Researcher: The target is the hemerythrin-like domain-containing protein from Claviceps.

Target sequence: MARESTPPHQNGDHMSDREYTIFNRLAETMEQYHDYFRRNYDFIYNAARTSRRPRHLTEEEFLLSAISLVDEINGHHTTEETHIFPHLATRMPEFDSRRGQLVQQHAVIHRGLVDFEDYVQDCLNGQVLEMDVLREKMDSWGSALMQHMDEEVRMLKADRMIRIWTKDEMQHLPI

Starting minibinder: MDLENMSLEELKELLQELIQQYFKAMFKLVRSSDDDGHEDFKARREIHRVMARIFREIQIVMYMIQVLEAEEQ

The predicted pose of the binder on its target:
Amino acid sequence: MARESTPPHQNGDHMSDREYTIFNRLAETMEQYHDYFRRNYDFIYNAARTSRRPRHLTEEEFLLSAISLVDEINGHHTTEETHIFPHLATRMPEFDSRRGQLVQQHAVIHRGLVDFEDYVQDCLNGQVLEMDVLREKMDSWGSALMQHMDEEVRMLKADRMIRIWTKDEMQHLPI
Amino acid sequence: MDLENMSLEELKELLQELIQQYFKAMFKLVRSSDDDGHEDFKARREIHRVMARIFREIQIVMYMIQVLEAEEQ
């Protein structure tokens, strides 16, 4: 899939297309991950909300897709906290591991994911799947995830990053 | 992989490489999902298994770095 082009100067006057690409790089990368998480969350949530599992998946396959989403979100957040956020935190306090808003949001999401995963595993091990319960478990972390994803991308947009980093520094930031 | 003979600096370099591999696998997963609304469940699960293996290696290397840094104190 080709990356969608971003209109010139969308996030700032006097920024060339080349500069915009450099300064918006992290935001665009994170948005691709986030779009994947949104689609997979919506896929599972809509099945739970309507009590209608997609016809092409067995119940086991459906539940395993939920486990995969949990693991992918947790792994993504862990690698961000370990590798990405520490570099950003040198100049952007929102990414600080101790007081940073984004790491605190990861913790809230993780707690909800633990509870959700426990239920899904119980169902894989023989408990009868009840779609209303699955939906309620998803409600406990879903809006927190969506708000977190929007805020993370907003903090990384070109119009903000150009004020904090040089072009050379942007190209050496991890991701 | 012989992690017990690696220096702290070698472990830090390995960690960066593993994280890059993890993100590349995640990109592959994201792109494969975009192409097909009924994407092959087996294909997604296989990429997920690769990601899980890489993530376990990341956790092990992170632990070893933590131990070595504590010993320097």

All structures and binding effects here are computed, and would take experiments to confirm.

In the first round, what does L29K+R45H do to the binder?

Modeller: Predicted binding is essentially unchanged, so the starting design stays the running best. In the first helix, L29 rests against the target's Y36 and E72. Lysine stays against Y36, hydrogen-bonds to it and forms a salt bridge with E72. In the second helix, H45 loses the arginine's hydrogen bond to target S68. Gain and loss may cancel.

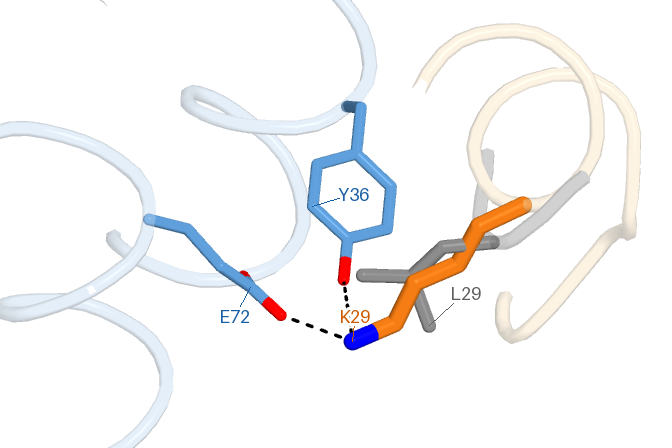
L29K beside target Y36 and E72, with the old side chain in gray, the new one in orange and target residues in blue. Dashes in these pictures mark polar contacts in a single prediction; the discussion ignores those that don't recur across predictions.

Researcher: What about D35E+F41M, in the loop and the second helix?

Modeller: Computed binding goes down, and the pair is dropped. Binder D35 has no stable contact, while F41 lies against the target's L57 and E61. Losing that ring may be the cost, but the variant cannot be placed reliably and neither mutation is isolated.

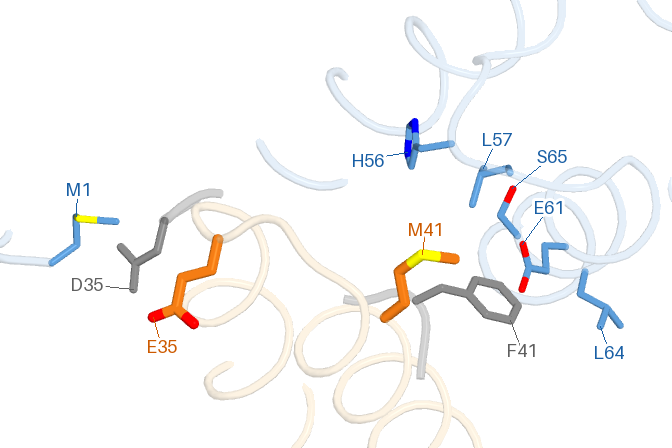
F41M and D35E laid onto the earlier design's pose, with target M1, H56, L57, E61, L64 and S65.

Researcher: How does V30H fare, late in the first helix?

Modeller: It comes out far behind in the prediction and is discarded. The valine nestles among the target's Q32, Y33 and Y36, whereas the histidine variant has no dependable binding pose. I infer that a larger, more polar ring fits poorly against those tyrosines.

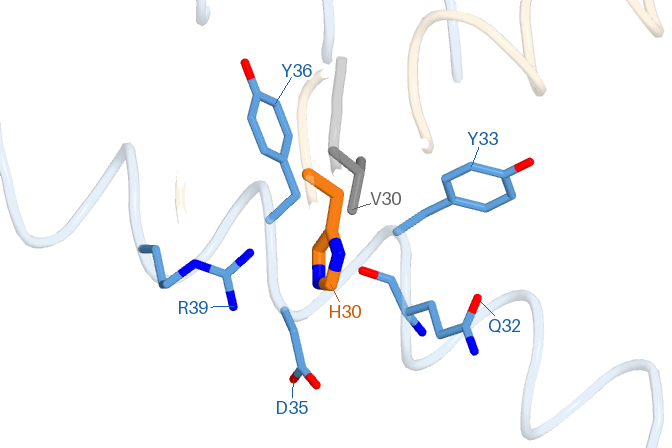
V30H with target Q32, Y33, D35, Y36 and R39.

Researcher: And Q20E, earlier in that helix?

Modeller: Predicted binding holds about level, so we keep glutamine. It only grazes target H83, and glutamate makes no lasting contact. There seems to be little to lose here, and no partner for the added charge.

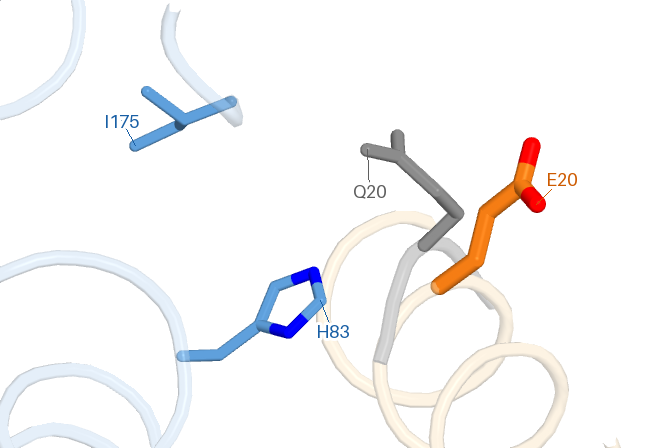
Q20E with target H83 and I175.

Researcher: What happens with H38S, near the start of the second helix?

Modeller: Computed binding hardly moves, and the mutation is not kept. The binder's histidine hydrogen-bonds to target H56, and with serine there is still a hydrogen bond to it, involving backbone. That suggests the ring is dispensable.

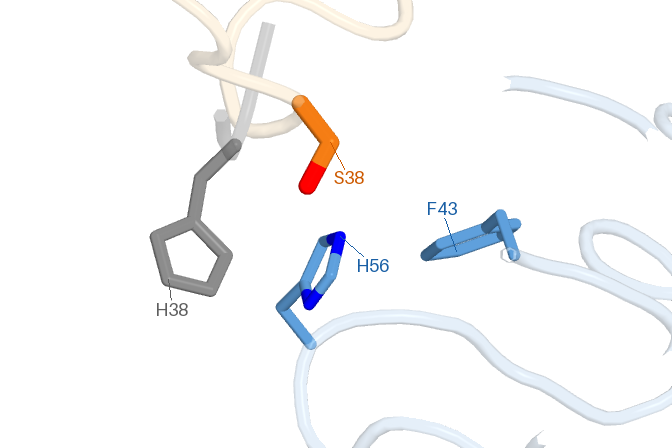
H38S with target F43 and H56.

Researcher: What does R31Y+F41K give?

Modeller: Predicted binding is much weaker, and we stay with the starting design. Binder R31 has no regular partner, while F41K swaps the ring against target L57 and E61 for a flexible, charged chain. No trustworthy pose emerges. Both variants that remove the aromatic ring at 41 fall behind, which is suggestive, but each carries a second mutation.

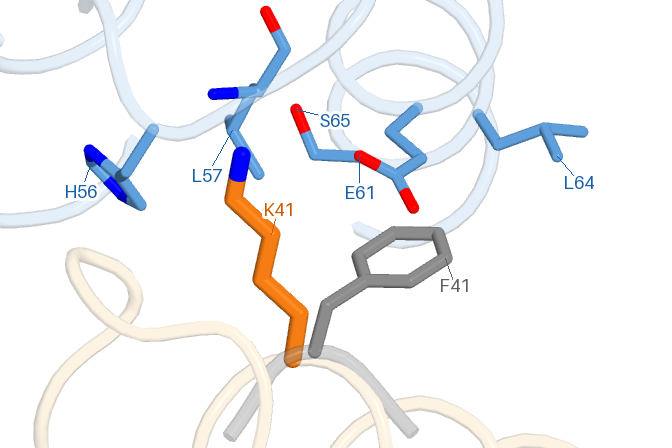
F41K laid onto the earlier design's pose, with target H56, L57, E61, L64 and S65.

Researcher: How about R31F+F55T, one in each helix?

Modeller: Predicted binding is about the same, so neither carries forward. F31 picks up contact with target Q32, and threonine at 55 still meets target G75 and T78, as phenylalanine does. Elsewhere, the binder's Y22 gains a hydrogen bond to the backbone of target H76, and I58 reaches target T82. However, binder F23 leaves T79, S33 leaves Y36, and D34 loses its salt bridge to R39. It looks like an even trade.

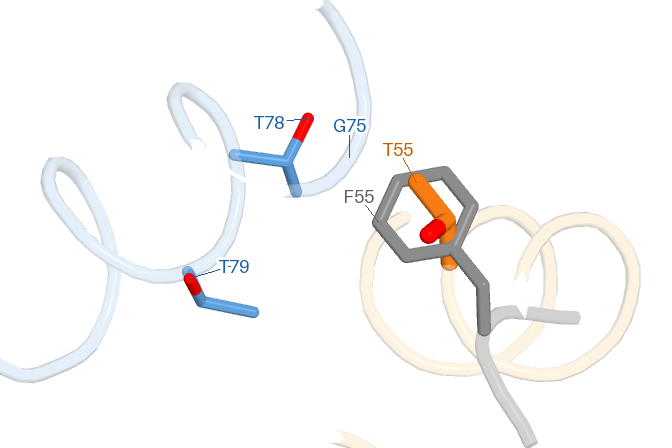
F55T with target G75, T78 and T79.

Researcher: What is the effect of F23M, in the first helix?

Modeller: Predicted binding is much stronger, making this the new running best. Phenylalanine touches the target's Y33, T79, I84 and I175. Methionine keeps T79 and I84, adds H83, and no longer lies against Y33 or I175. Since the contacts are no more extensive, the likely reason is fit: a flexible, unbranched hydrophobic chain may settle where a rigid ring sits awkwardly.

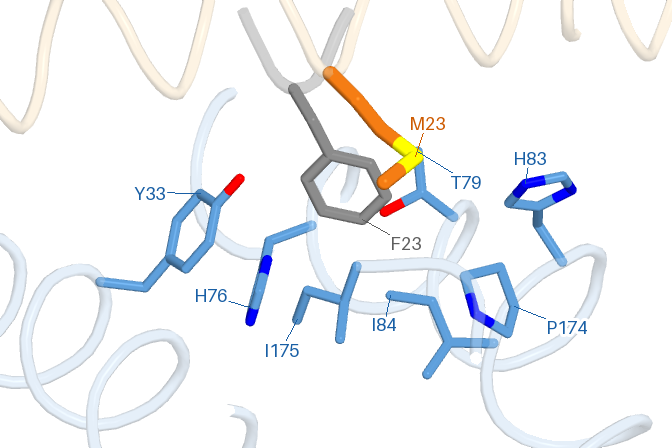
F23M with target Y33, H76, T79, H83, I84, P174 and I175.

Researcher: On top of that, what does I19S+F41Y do?

Modeller: Computed binding goes up, and both mutations join the running best. Serine keeps the isoleucine's contacts with target T79 and H83, and adds a hydrogen bond to T82. A small hydroxyl group plausibly suits these polar neighbours. Y41 gives up the phenylalanine's contacts with target L57 and E61 and only brushes L64.

Nearby, binder L15 and Q16 engage target T82, and M26 reaches H76, while binder R45 and H48 lose their hydrogen bonds to S68 and D71. The first helix may be seating better, but the credit cannot be divided between the mutations.

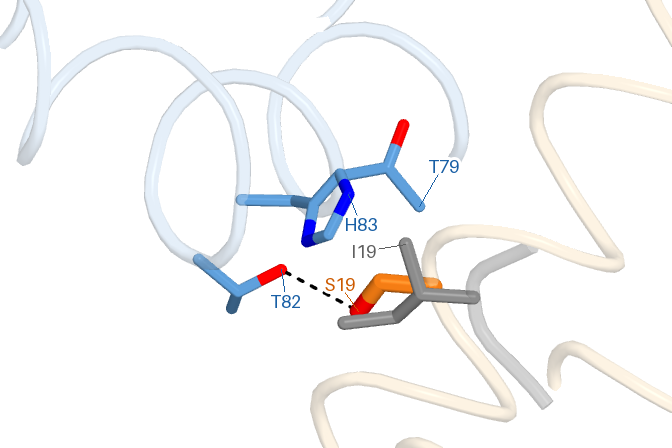
I19S with target T79, T82 and H83.

Researcher: What about Y22R, a turn further along the first helix?

Modeller: It is computed to be strongly unfavorable and is set aside. The tyrosine lies over the target's G75 and T79, and with arginine the complex has no convincing arrangement. Glycine leaves a flat patch on a helix, which a ring probably covers better than a charged chain can.

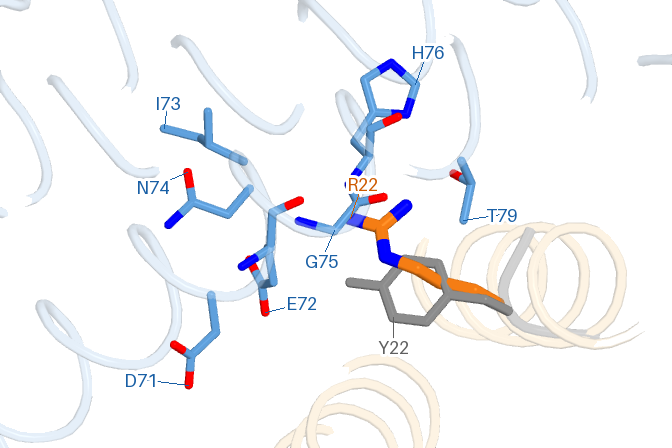
Y22R laid onto the earlier design's pose, with target D71, E72, I73, N74, G75, H76 and T79.

Researcher: And F27V, in the same helix?

Modeller: Predicted binding is reduced, so phenylalanine stays. Its ring spans target Q32 and Y33, while valine reaches only Y33. Binder M26 also loses touch with target E72 and H76, and M23 loses a backbone hydrogen bond to Y33, although L29 gains contact with E72. The larger side chain seems to help hold this stretch in place.

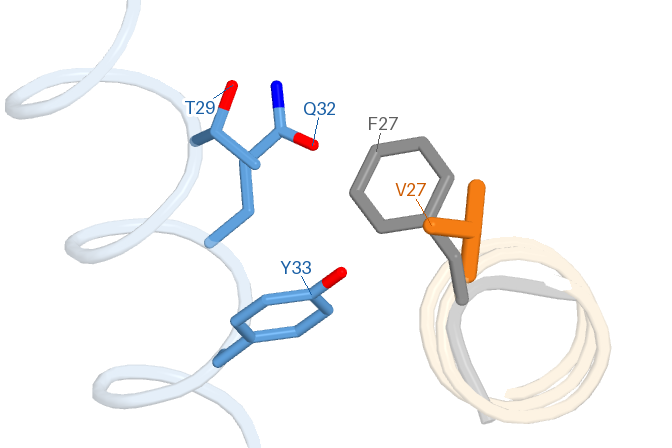
F27V with target T29, Q32 and Y33.

Researcher: Returning to binder position 38, how does H38F do?

Modeller: It comes out level in the prediction and is not adopted. In the running best, the histidine sits against target F43 and S65. Phenylalanine keeps both and adds N40, to no evident benefit. With serine also tolerated, this position appears to contribute little.

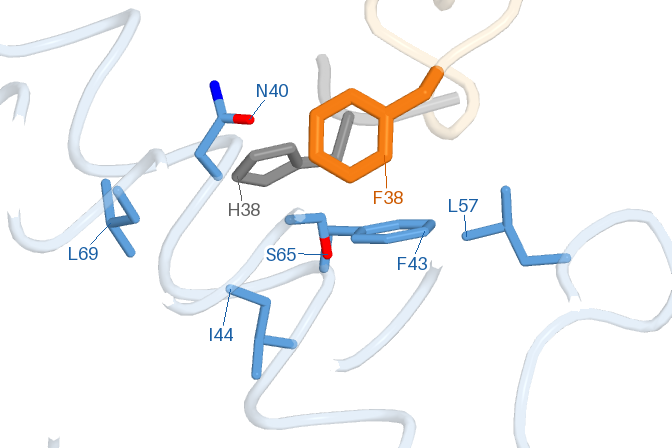
H38F with target N40, F43, I44, L57, S65 and L69.

Researcher: What about its neighbour, E39Y?

Modeller: Computed binding is much as before, and the running best stands. The binder's glutamate has no consistent contact, whereas tyrosine reaches target S65. Touching a small polar residue at this edge apparently adds little.

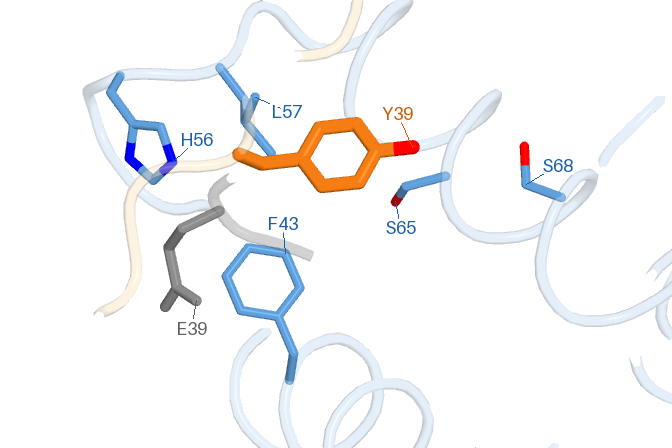
E39Y with target F43, H56, L57, S65 and S68.

Researcher: What does Y22V do in the first helix?

Modeller: Computed binding drops sharply, so we retain tyrosine. The variant cannot be positioned with confidence. Valine is hydrophobic, but probably too short to cover target G75 and T79. Taken with the arginine result, this suggests that neither length nor hydrophobicity alone replaces the broad ring.

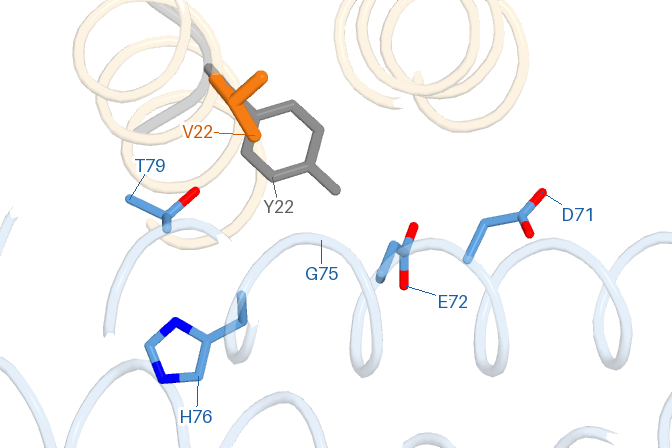
Y22V with target D71, E72, G75, H76 and T79.

Researcher: How does H48K fare, in the second helix?

Modeller: It comes out ahead in the prediction and becomes part of the running best. The histidine hydrogen-bonds to target E72. Lysine forms a salt bridge with that glutamate and also hydrogen-bonds to target S68. Its reach and full positive charge likely suit this acidic patch better than a mostly neutral histidine.

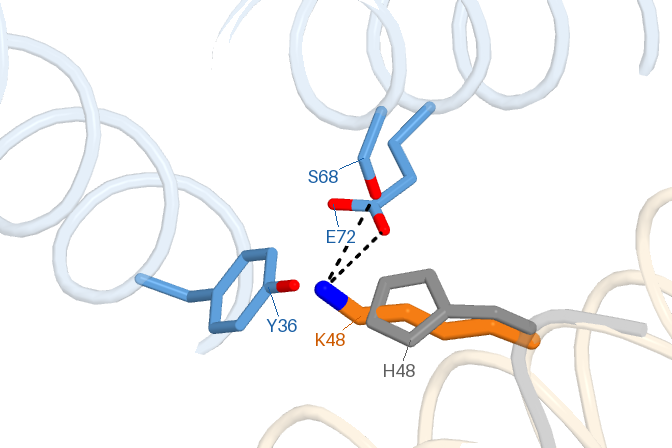
H48K with target Y36, S68 and E72.

Researcher: And F55M+L68K, further along that helix?

Modeller: Predicted binding shows no real change, so the pair is left out. Methionine keeps the phenylalanine's contacts with target G75 and T78 but loses N74. Binder position 68 makes no persistent contact as either leucine or lysine. Binder Q16 gains contact with target H83, while M62 loses T78. As with threonine earlier, position 55 seems to manage without a ring.

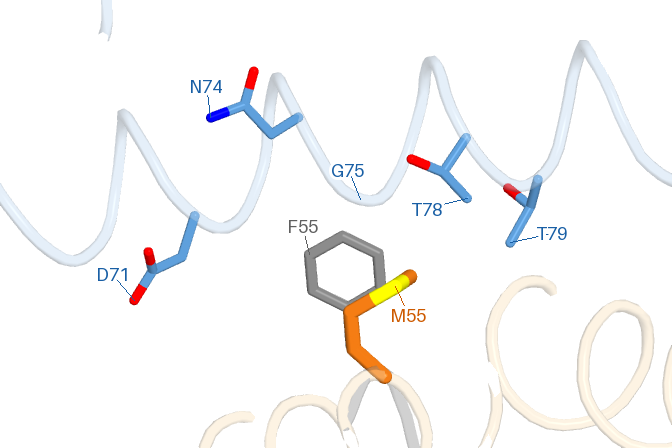
F55M with target D71, N74, G75, T78 and T79.

Researcher: Which design is best overall?

Modeller: The one carrying I19S+F23M+F41Y+H48K. Its predicted binding is far stronger than the starting design's, and its interface is modelled with confidence.

Final minibinder: MDLENMSLEELKELLQELSQQYMKAMFKLVRSSDDDGHEDYKARREIKRVMARIFREIQIVMYMIQVLEAEEQ

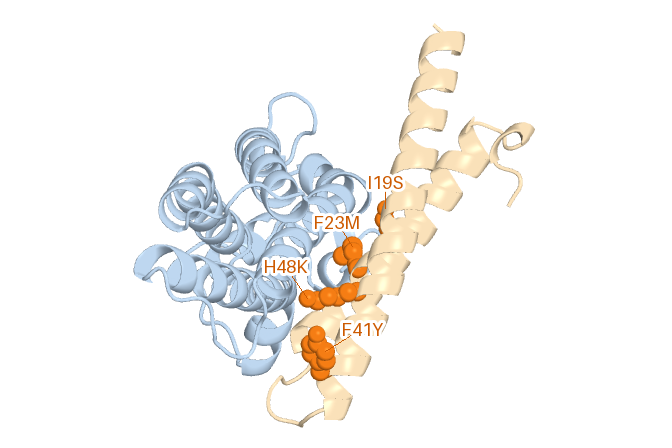
The final complex, with the target in pale blue, the binder in pale orange and side chains that differ from the start as orange spheres.

Researcher: So what does this target want from a binder?

Modeller: The predictions favor a closely fitted first helix. They prefer tyrosine at binder 22 over target G75 and T79, flexible methionine at 23 against T79 and I84, a large ring at 27 beside Q32 and Y33, and compact valine at 30 by Y33 and Y36. Binder M26 sits centrally, touching Y33, Y36 and F37, though no round varies it.

Around that core, they favor matched polar groups: lysine at binder 48 for target E72 and S68, and possibly serine at 19 for T82, which arrives only together with Y41. In the second helix, F55 and M62 rest against target T78. Position 55 appears tolerant, and the mutations at binder 20, 38 and 39 make little predicted difference.

The predictions argue against arginine or valine at 22, a return to phenylalanine at 23, shrinking 27 to valine, and histidine at 30. Less certainly, they also discourage removing the aromatic ring at 41.